Mutating a Minibinder Against TsaE

The target was the tRNA threonylcarbamoyladenosine biosynthesis protein TsaE from Cardiobacterium.

Target sequence: MQQNFDIATLELLDAAVAEIRQHTKNKVYYLEGPLGAGKTAFVRSWLRQAGYPGAVQSPTYALMHEYYIGQHTIIHADLYRLATADELLYLDVRDWETRATYIFIEWAQNGGDLLPKADVICQFSYQNGCRTLSVTDVPCGKSRY

Starting minibinder sequence: MPDVLEVELEILKEMLRKAAPEDKFAIISYANRLARKLLRKGDVSPEDINEFAEKFNQAVDEYAEYLERRRQ

All structures and binding outcomes described here were computed predictions, and none was measured in an assay.

The first trial changed Asn57 to Tyr in the binder's third helix, after which the binder was predicted to hold the target more tightly than the starting design did. Asn57 had rested against target His65 and hydrogen-bonded to it. Tyrosine kept the packing but formed its hydrogen bond with the backbone of target Glu66. Its longer reach and broad ring probably suited this strand of the target. The variant became the baseline, the best design so far and the parent of the next trial.

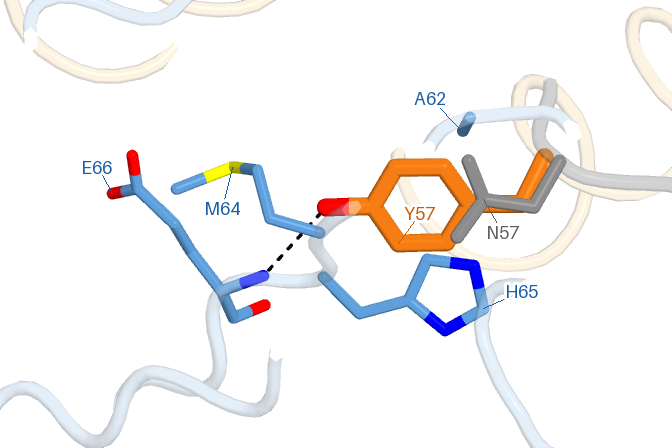
Asn57 to Tyr beside target His65 and Glu66, with the old side chain in gray, the new one in orange and target residues in blue. Dashes in these pictures mark polar contacts in a single prediction; some don't hold up in repeat predictions, and the text doesn't count them.

Trial 2 examined Glu10 to Ala in the binder's first helix. Predicted binding was essentially unaffected. Neither side chain made a lasting contact with the target, so removing the charge presumably took nothing from the interface. The baseline kept Glu10.

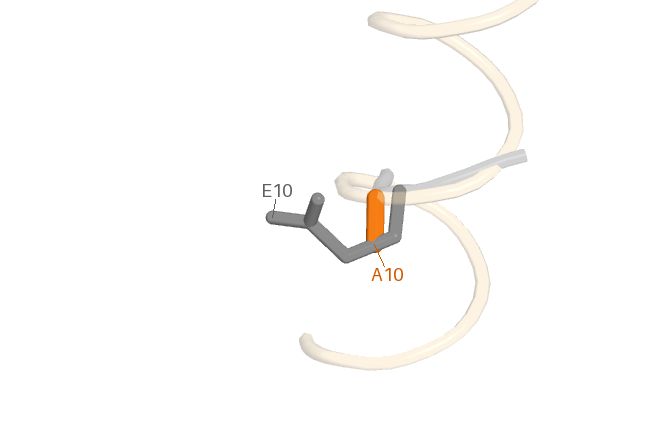
Glu10 to Ala, with no target residue near enough to be drawn.

In trial 3, Tyr57 to Glu was predicted to be detrimental to binding relative to the baseline. Glutamate lay against target Pro59 and His65 and hydrogen-bonded to the histidine, but the bond to the Glu66 backbone was gone. Elsewhere, binder Ser29 gained a hydrogen bond to target Asp92, and binder Glu65 met target Tyr61. These additions apparently could not replace what tyrosine had supplied, and Tyr57 stayed.

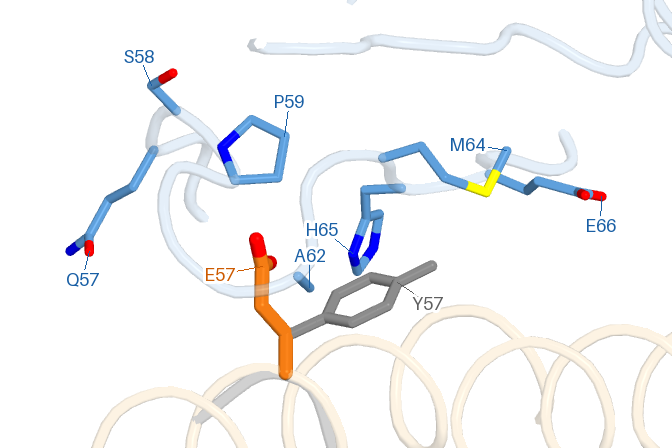
Tyr57 to Glu, shown with target Pro59, His65 and Glu66.

Trial 4 combined Pro46 to Asp with Asn50 to Leu in the binder's third helix, and modelled recognition of the target was far poorer. Both original residues had leaned on target Tyr68, while Asn50 also touched target Tyr52 and hydrogen-bonded to the Tyr68 backbone. The variant could not be placed reliably on the target. A leucine side chain cannot form that hydrogen bond, and aspartate would put a charge beside an aromatic ring, but the trial did not separate these possible costs. Neither mutation was kept.

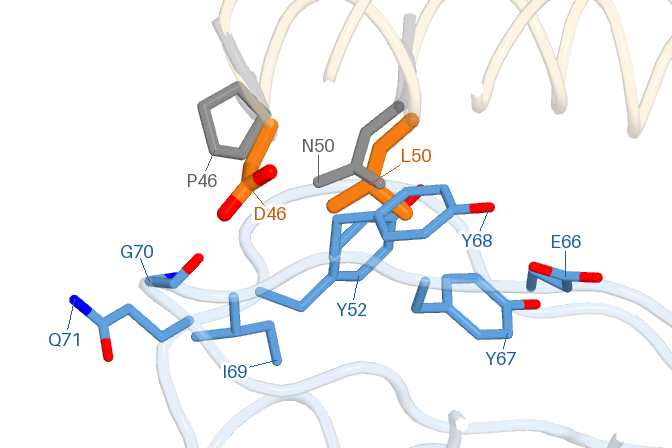
Pro46 to Asp and Asn50 to Leu, laid onto the earlier design's pose near target Tyr52, Tyr68 and Gly70.

After Tyr57 to Arg in trial 5, the binder was expected to hold the target more loosely than the baseline did. Arginine preserved both the packing against target His65 and the bond to the Glu66 backbone, and it added a hydrogen bond to target Tyr52 and contact with Tyr67. The backbone bond alone therefore seemed insufficient to explain tyrosine's advantage. Since asparagine, glutamate and arginine all fared worse, an uncharged aromatic ring was the likelier preference at this site. Tyr57 was again retained.

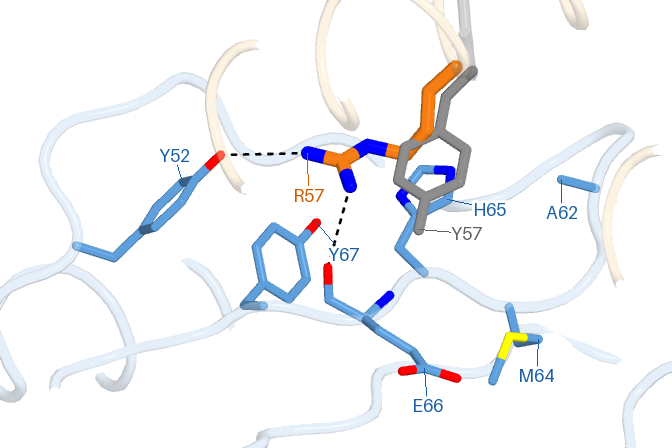
Tyr57 to Arg among target Tyr52, His65, Glu66 and Tyr67.

Trial 6 tested Phe25 to Tyr in the binder's second helix. Computed binding was about the same. Phenylalanine had nestled against target Leu63, Glu87 and Tyr90, and tyrosine kept these neighbors while also reaching Leu91. Its hydroxyl found no hydrogen-bond partner on the target, which may be why it offered no clear advantage. The baseline was unchanged.

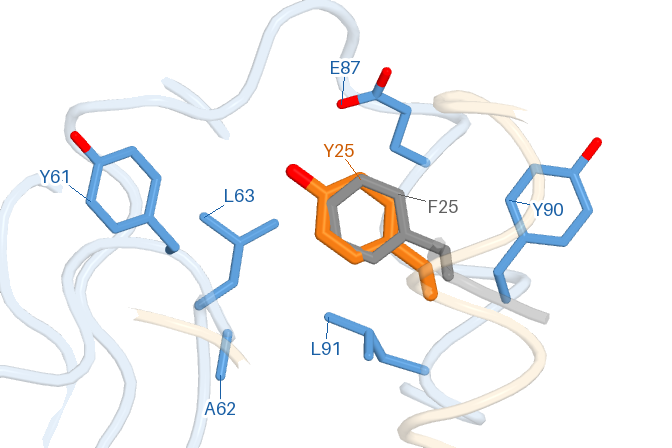
Phe25 to Tyr next to target Leu63, Glu87, Tyr90 and Leu91.

Leu39 to Ile, made in the binder's second helix in trial 7, was predicted to harm binding. Both isomers contacted target Tyr68, and the variant even gained contacts from binder Ser29 to target Asp92 and from binder Asn32 to target Glu66. The contacts thus did not explain the loss. Isoleucine branches closer to the backbone and may have fitted the helix less comfortably. Leu39 remained.

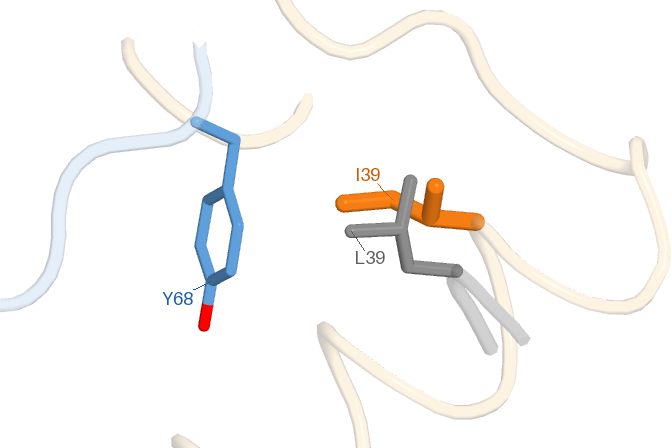
Leu39 to Ile beside target Tyr68.

In the Glu68 to Leu variant of trial 8, predicted recognition of the target was intact. Binder Glu68, late in the third helix, had packed against and hydrogen-bonded to target Tyr61 and formed a salt bridge with target Arg81. Leucine retained only the packing. The polar interactions therefore seemed dispensable, as often happens where water competes for the same groups. With no clear gain, the mutation was set aside.

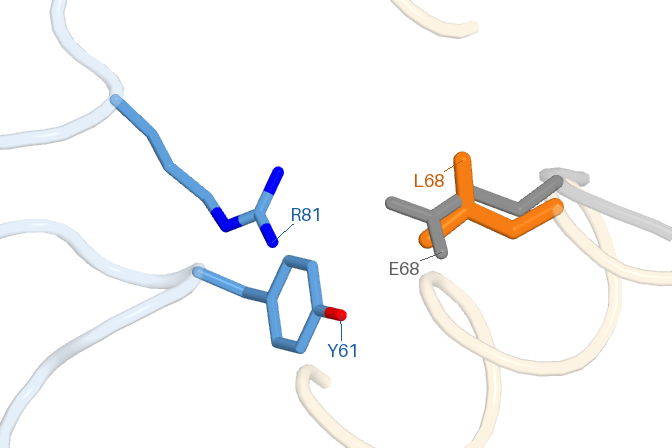
Glu68 to Leu with target Tyr61 and Arg81.

After Arg36 to Asp in the binder's second helix, in trial 9, the modelled hold on the target was far looser. Arginine had formed salt bridges with target Glu66 and Asp92, although it also lay against the like-charged target Arg99. No dependable binding arrangement emerged for the variant. A short, negative side chain would lose both bridges and could repel the two acids, a cost that probably outweighed any attraction to Arg99. Arg36 was kept.

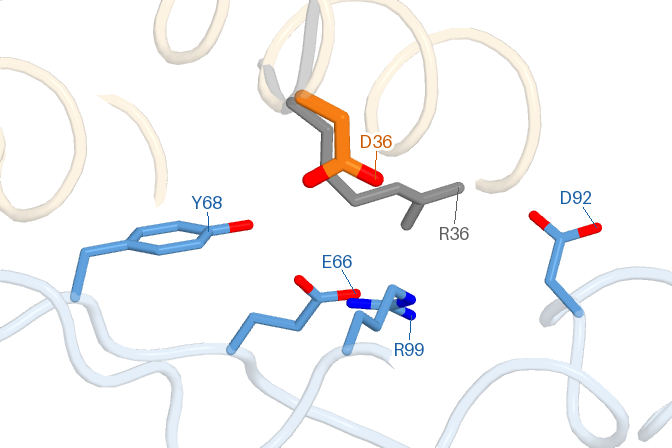
Arg36 to Asp, superimposed on the earlier design's pose near target Glu66, Asp92 and Arg99.

Trial 10 examined Val44 to Phe in the loop between the binder's second and third helices. Predicted binding was enhanced, although neither residue touched the target consistently. Elsewhere, binder Phe25 reached target Leu91, binder Ser29 hydrogen-bonded to target Asp92, and binder Asn32 met target Glu66, while binder Arg36 lost its bridge to Asp92. The Ser29 and Asn32 contacts had also appeared in poorer variants, so they offered little explanation. The larger side chain may instead have adjusted how the helices sat together. This variant became the baseline.

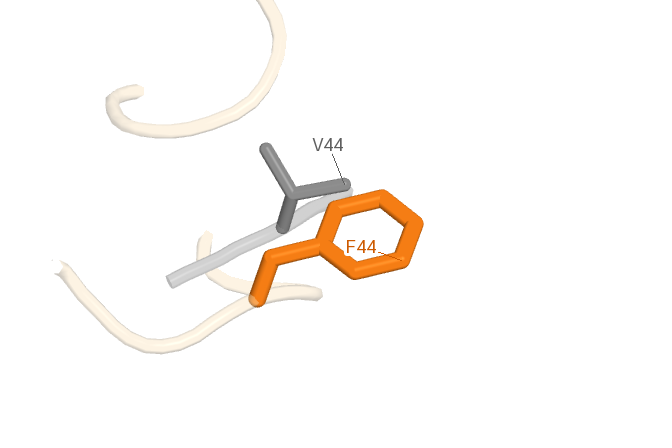
Val44 to Phe, with no target residue within drawing range.

In trial 11, Asn32 to Tyr in the binder's second helix was predicted to be strongly detrimental relative to the new baseline. Asparagine had simply rested against target Glu66. Tyrosine kept that contact, packed against target Met64 and hydrogen-bonded to its backbone, while binder Val60 lost touch with target Tyr61. These changes did not readily account for so large a decline, though the bulky ring may have disturbed the fit of the two surfaces. Asn32 stayed.

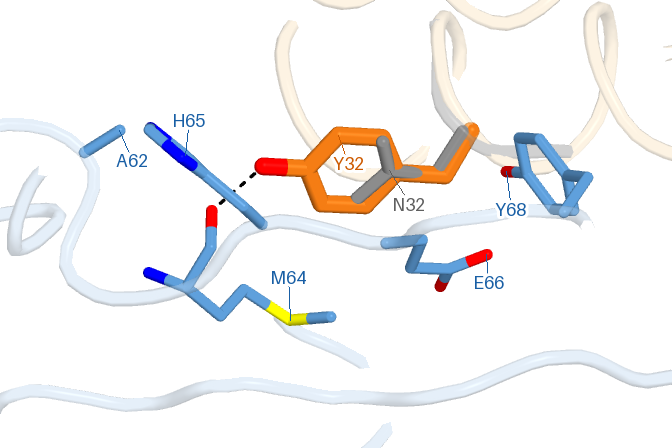
Asn32 to Tyr alongside target Met64, His65 and Glu66.

In the Asn50 to Arg variant of trial 12, computed recognition was far poorer. Asparagine had fitted against target Tyr52 and Tyr68 and bonded to the Tyr68 backbone, whereas the variant's position on the target was uncertain. Arginine can donate hydrogen bonds, but it is charged and much longer, and it probably could not reproduce the geometry of the small amide. The mutation was discarded.

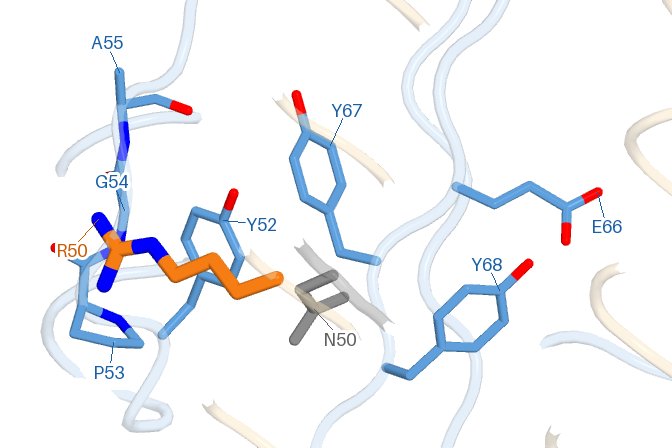
Asn50 to Arg, overlaid on the earlier design's pose near target Tyr52, Ala55 and Tyr68.

After Ala64 to Leu in the binder's third helix, in trial 13, the binder was predicted to hold on about as tightly as the baseline did. Both residues lay against target Tyr61, so there appeared to be room for a larger side chain. Binder Val60 lost its own contact with that tyrosine, however, and any benefit of the extra bulk may have been offset. The baseline kept Ala64.

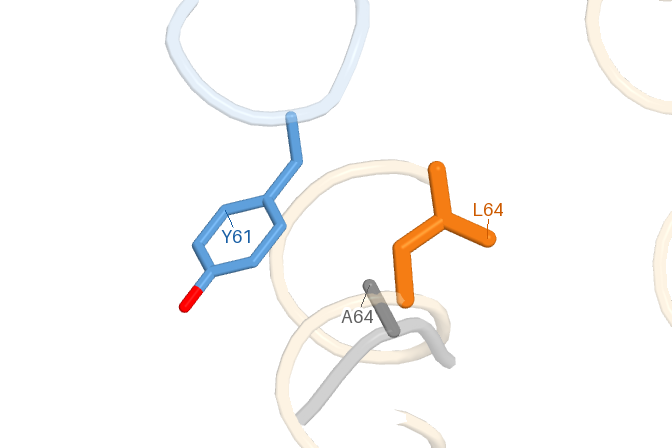
Ala64 to Leu next to target Tyr61.

Trial 14 tested Asn50 to Tyr. Predicted binding was greatly diminished. The variant had no trustworthy placement, so nothing could be identified as replacing asparagine's contacts with target Tyr52 and Tyr68. Arginine and tyrosine had now each been very costly alone, as had leucine in a pair of mutations. Together they suggested that this site needed a compact polar side chain able to bond to the target backbone. Asn50 remained.

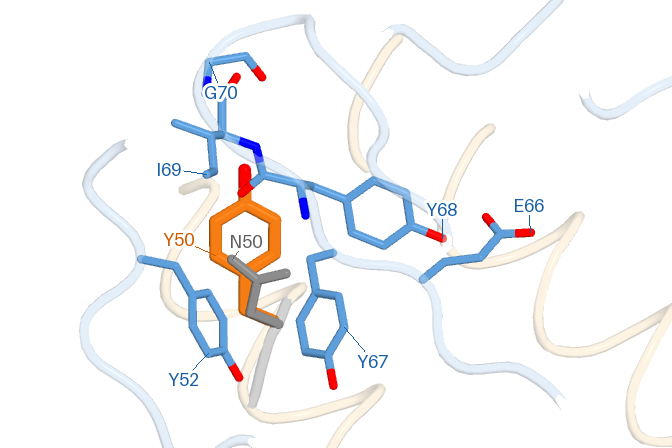
Asn50 to Tyr, placed on the earlier design's pose near target Tyr52, Tyr67 and Tyr68.

Ile28 to Val, made in the binder's second helix in trial 15, was predicted to be highly beneficial for binding. Isoleucine had contacted target Ala62 and Leu91, and valine touched the same residues, so the contacts left the large gain unexplained. One possibility was that removing a single carbon relieved crowding while preserving the hydrophobic fit. Val28 was carried into the baseline.

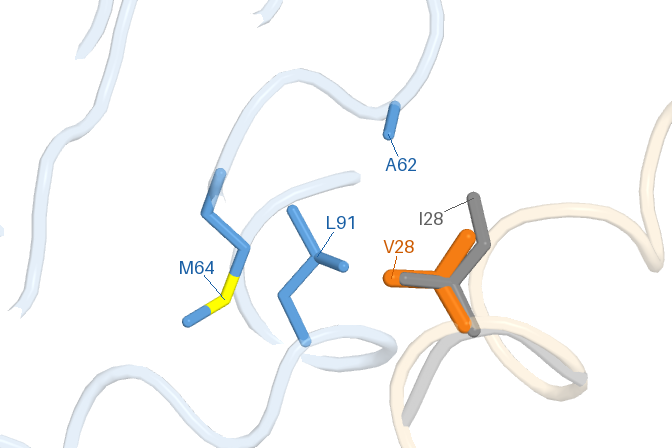
Ile28 to Val among target Ala62, Met64 and Leu91.

In the Ala64 to Gly variant of trial 16, modelled recognition was poorer. The alanine methyl group had sat against target Tyr61, which glycine scarcely reached. Glycine also tends to destabilize helices. Either effect would agree with the earlier tolerance of leucine, which both supplies a nonpolar surface and favors a helix. Ala64 was retained.

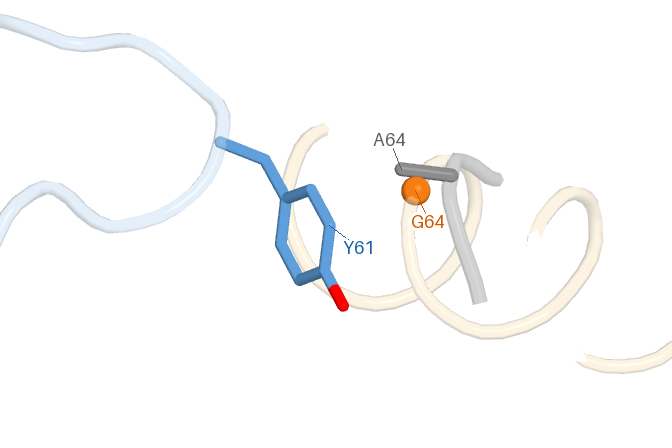
Ala64 to Gly beside target Tyr61.

Trial 17 paired Phe25 to Leu with Ala26 to Arg in the binder's second helix, after which the binder was expected to hold the target more tightly than the baseline did. In that baseline, Phe25 contacted target Leu63, Glu87 and Leu91, and Ala26 only grazed target Tyr90. Leu25 kept the phenylalanine's partners and also met Tyr90, while Arg26 lay along Tyr90 and hydrogen-bonded to it. Fuller engagement of this tyrosine plausibly helped, although neither mutation could be credited alone. Both were kept.

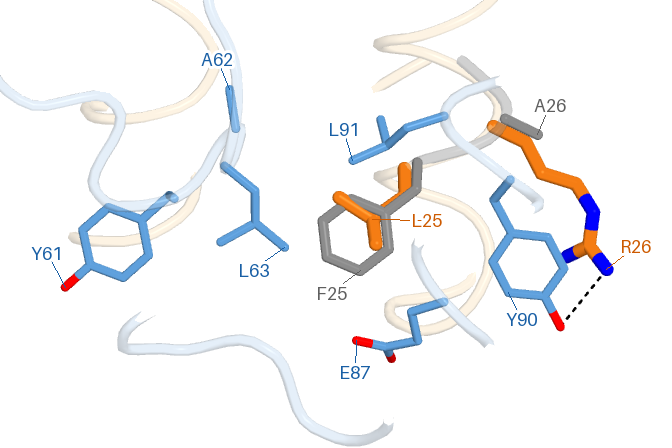
Phe25 to Leu and Ala26 to Arg with target Leu63, Glu87, Tyr90 and Leu91.

The best design overall thus carried Phe25 to Leu, Ala26 to Arg, Ile28 to Val, Val44 to Phe and Asn57 to Tyr. Its predicted binding was far better than that of the starting design, and its interface was modelled with confidence.

Final sequence: MPDVLEVELEILKEMLRKAAPEDKLRIVSYANRLARKLLRKGDFSPEDINEFAEKFYQAVDEYAEYLERRRQ

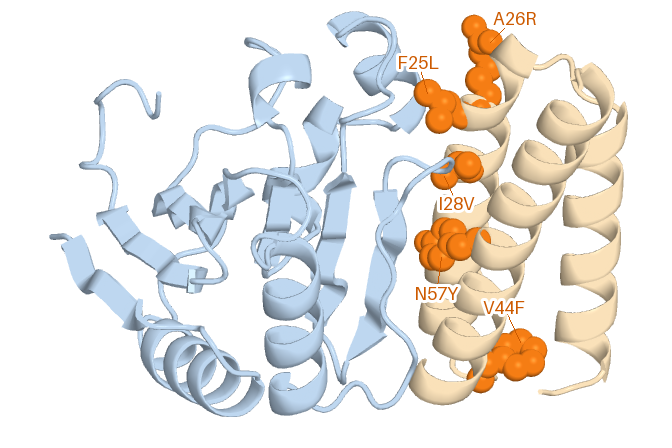
The whole final complex, with the target in pale blue, the binder in pale orange and side chains that differ from the start as orange spheres.

The predictions favored an interface carried by the binder's second and third helices. On the second helix, they preferred a small hydrophobic valine at position 28 against target Ala62 and Leu91, and the pair of Leu25 and Arg26 around target Tyr90. They also favored the modest size of Asn32 and the positive charge of Arg36 near target Glu66, with Leu39 against target Tyr68. On the third helix, they favored the compact amide of Asn50 at the backbone of target Tyr68, the aromatic Tyr57 at target His65 and Glu66, and at least a methyl group at position 64 against target Tyr61. Phenylalanine at binder position 44 appeared to help indirectly.

The binder changes most clearly to avoid, by these predictions, were replacing Asn50, putting an acid at position 36 and putting a bulky ring at position 32. Charged residues at 57, isoleucine at 39 and glycine at 64 carried smaller but clear costs. Additional contacts did not reliably improve predicted binding, which seemed to depend more on matching the size and chemistry of each side chain to its site.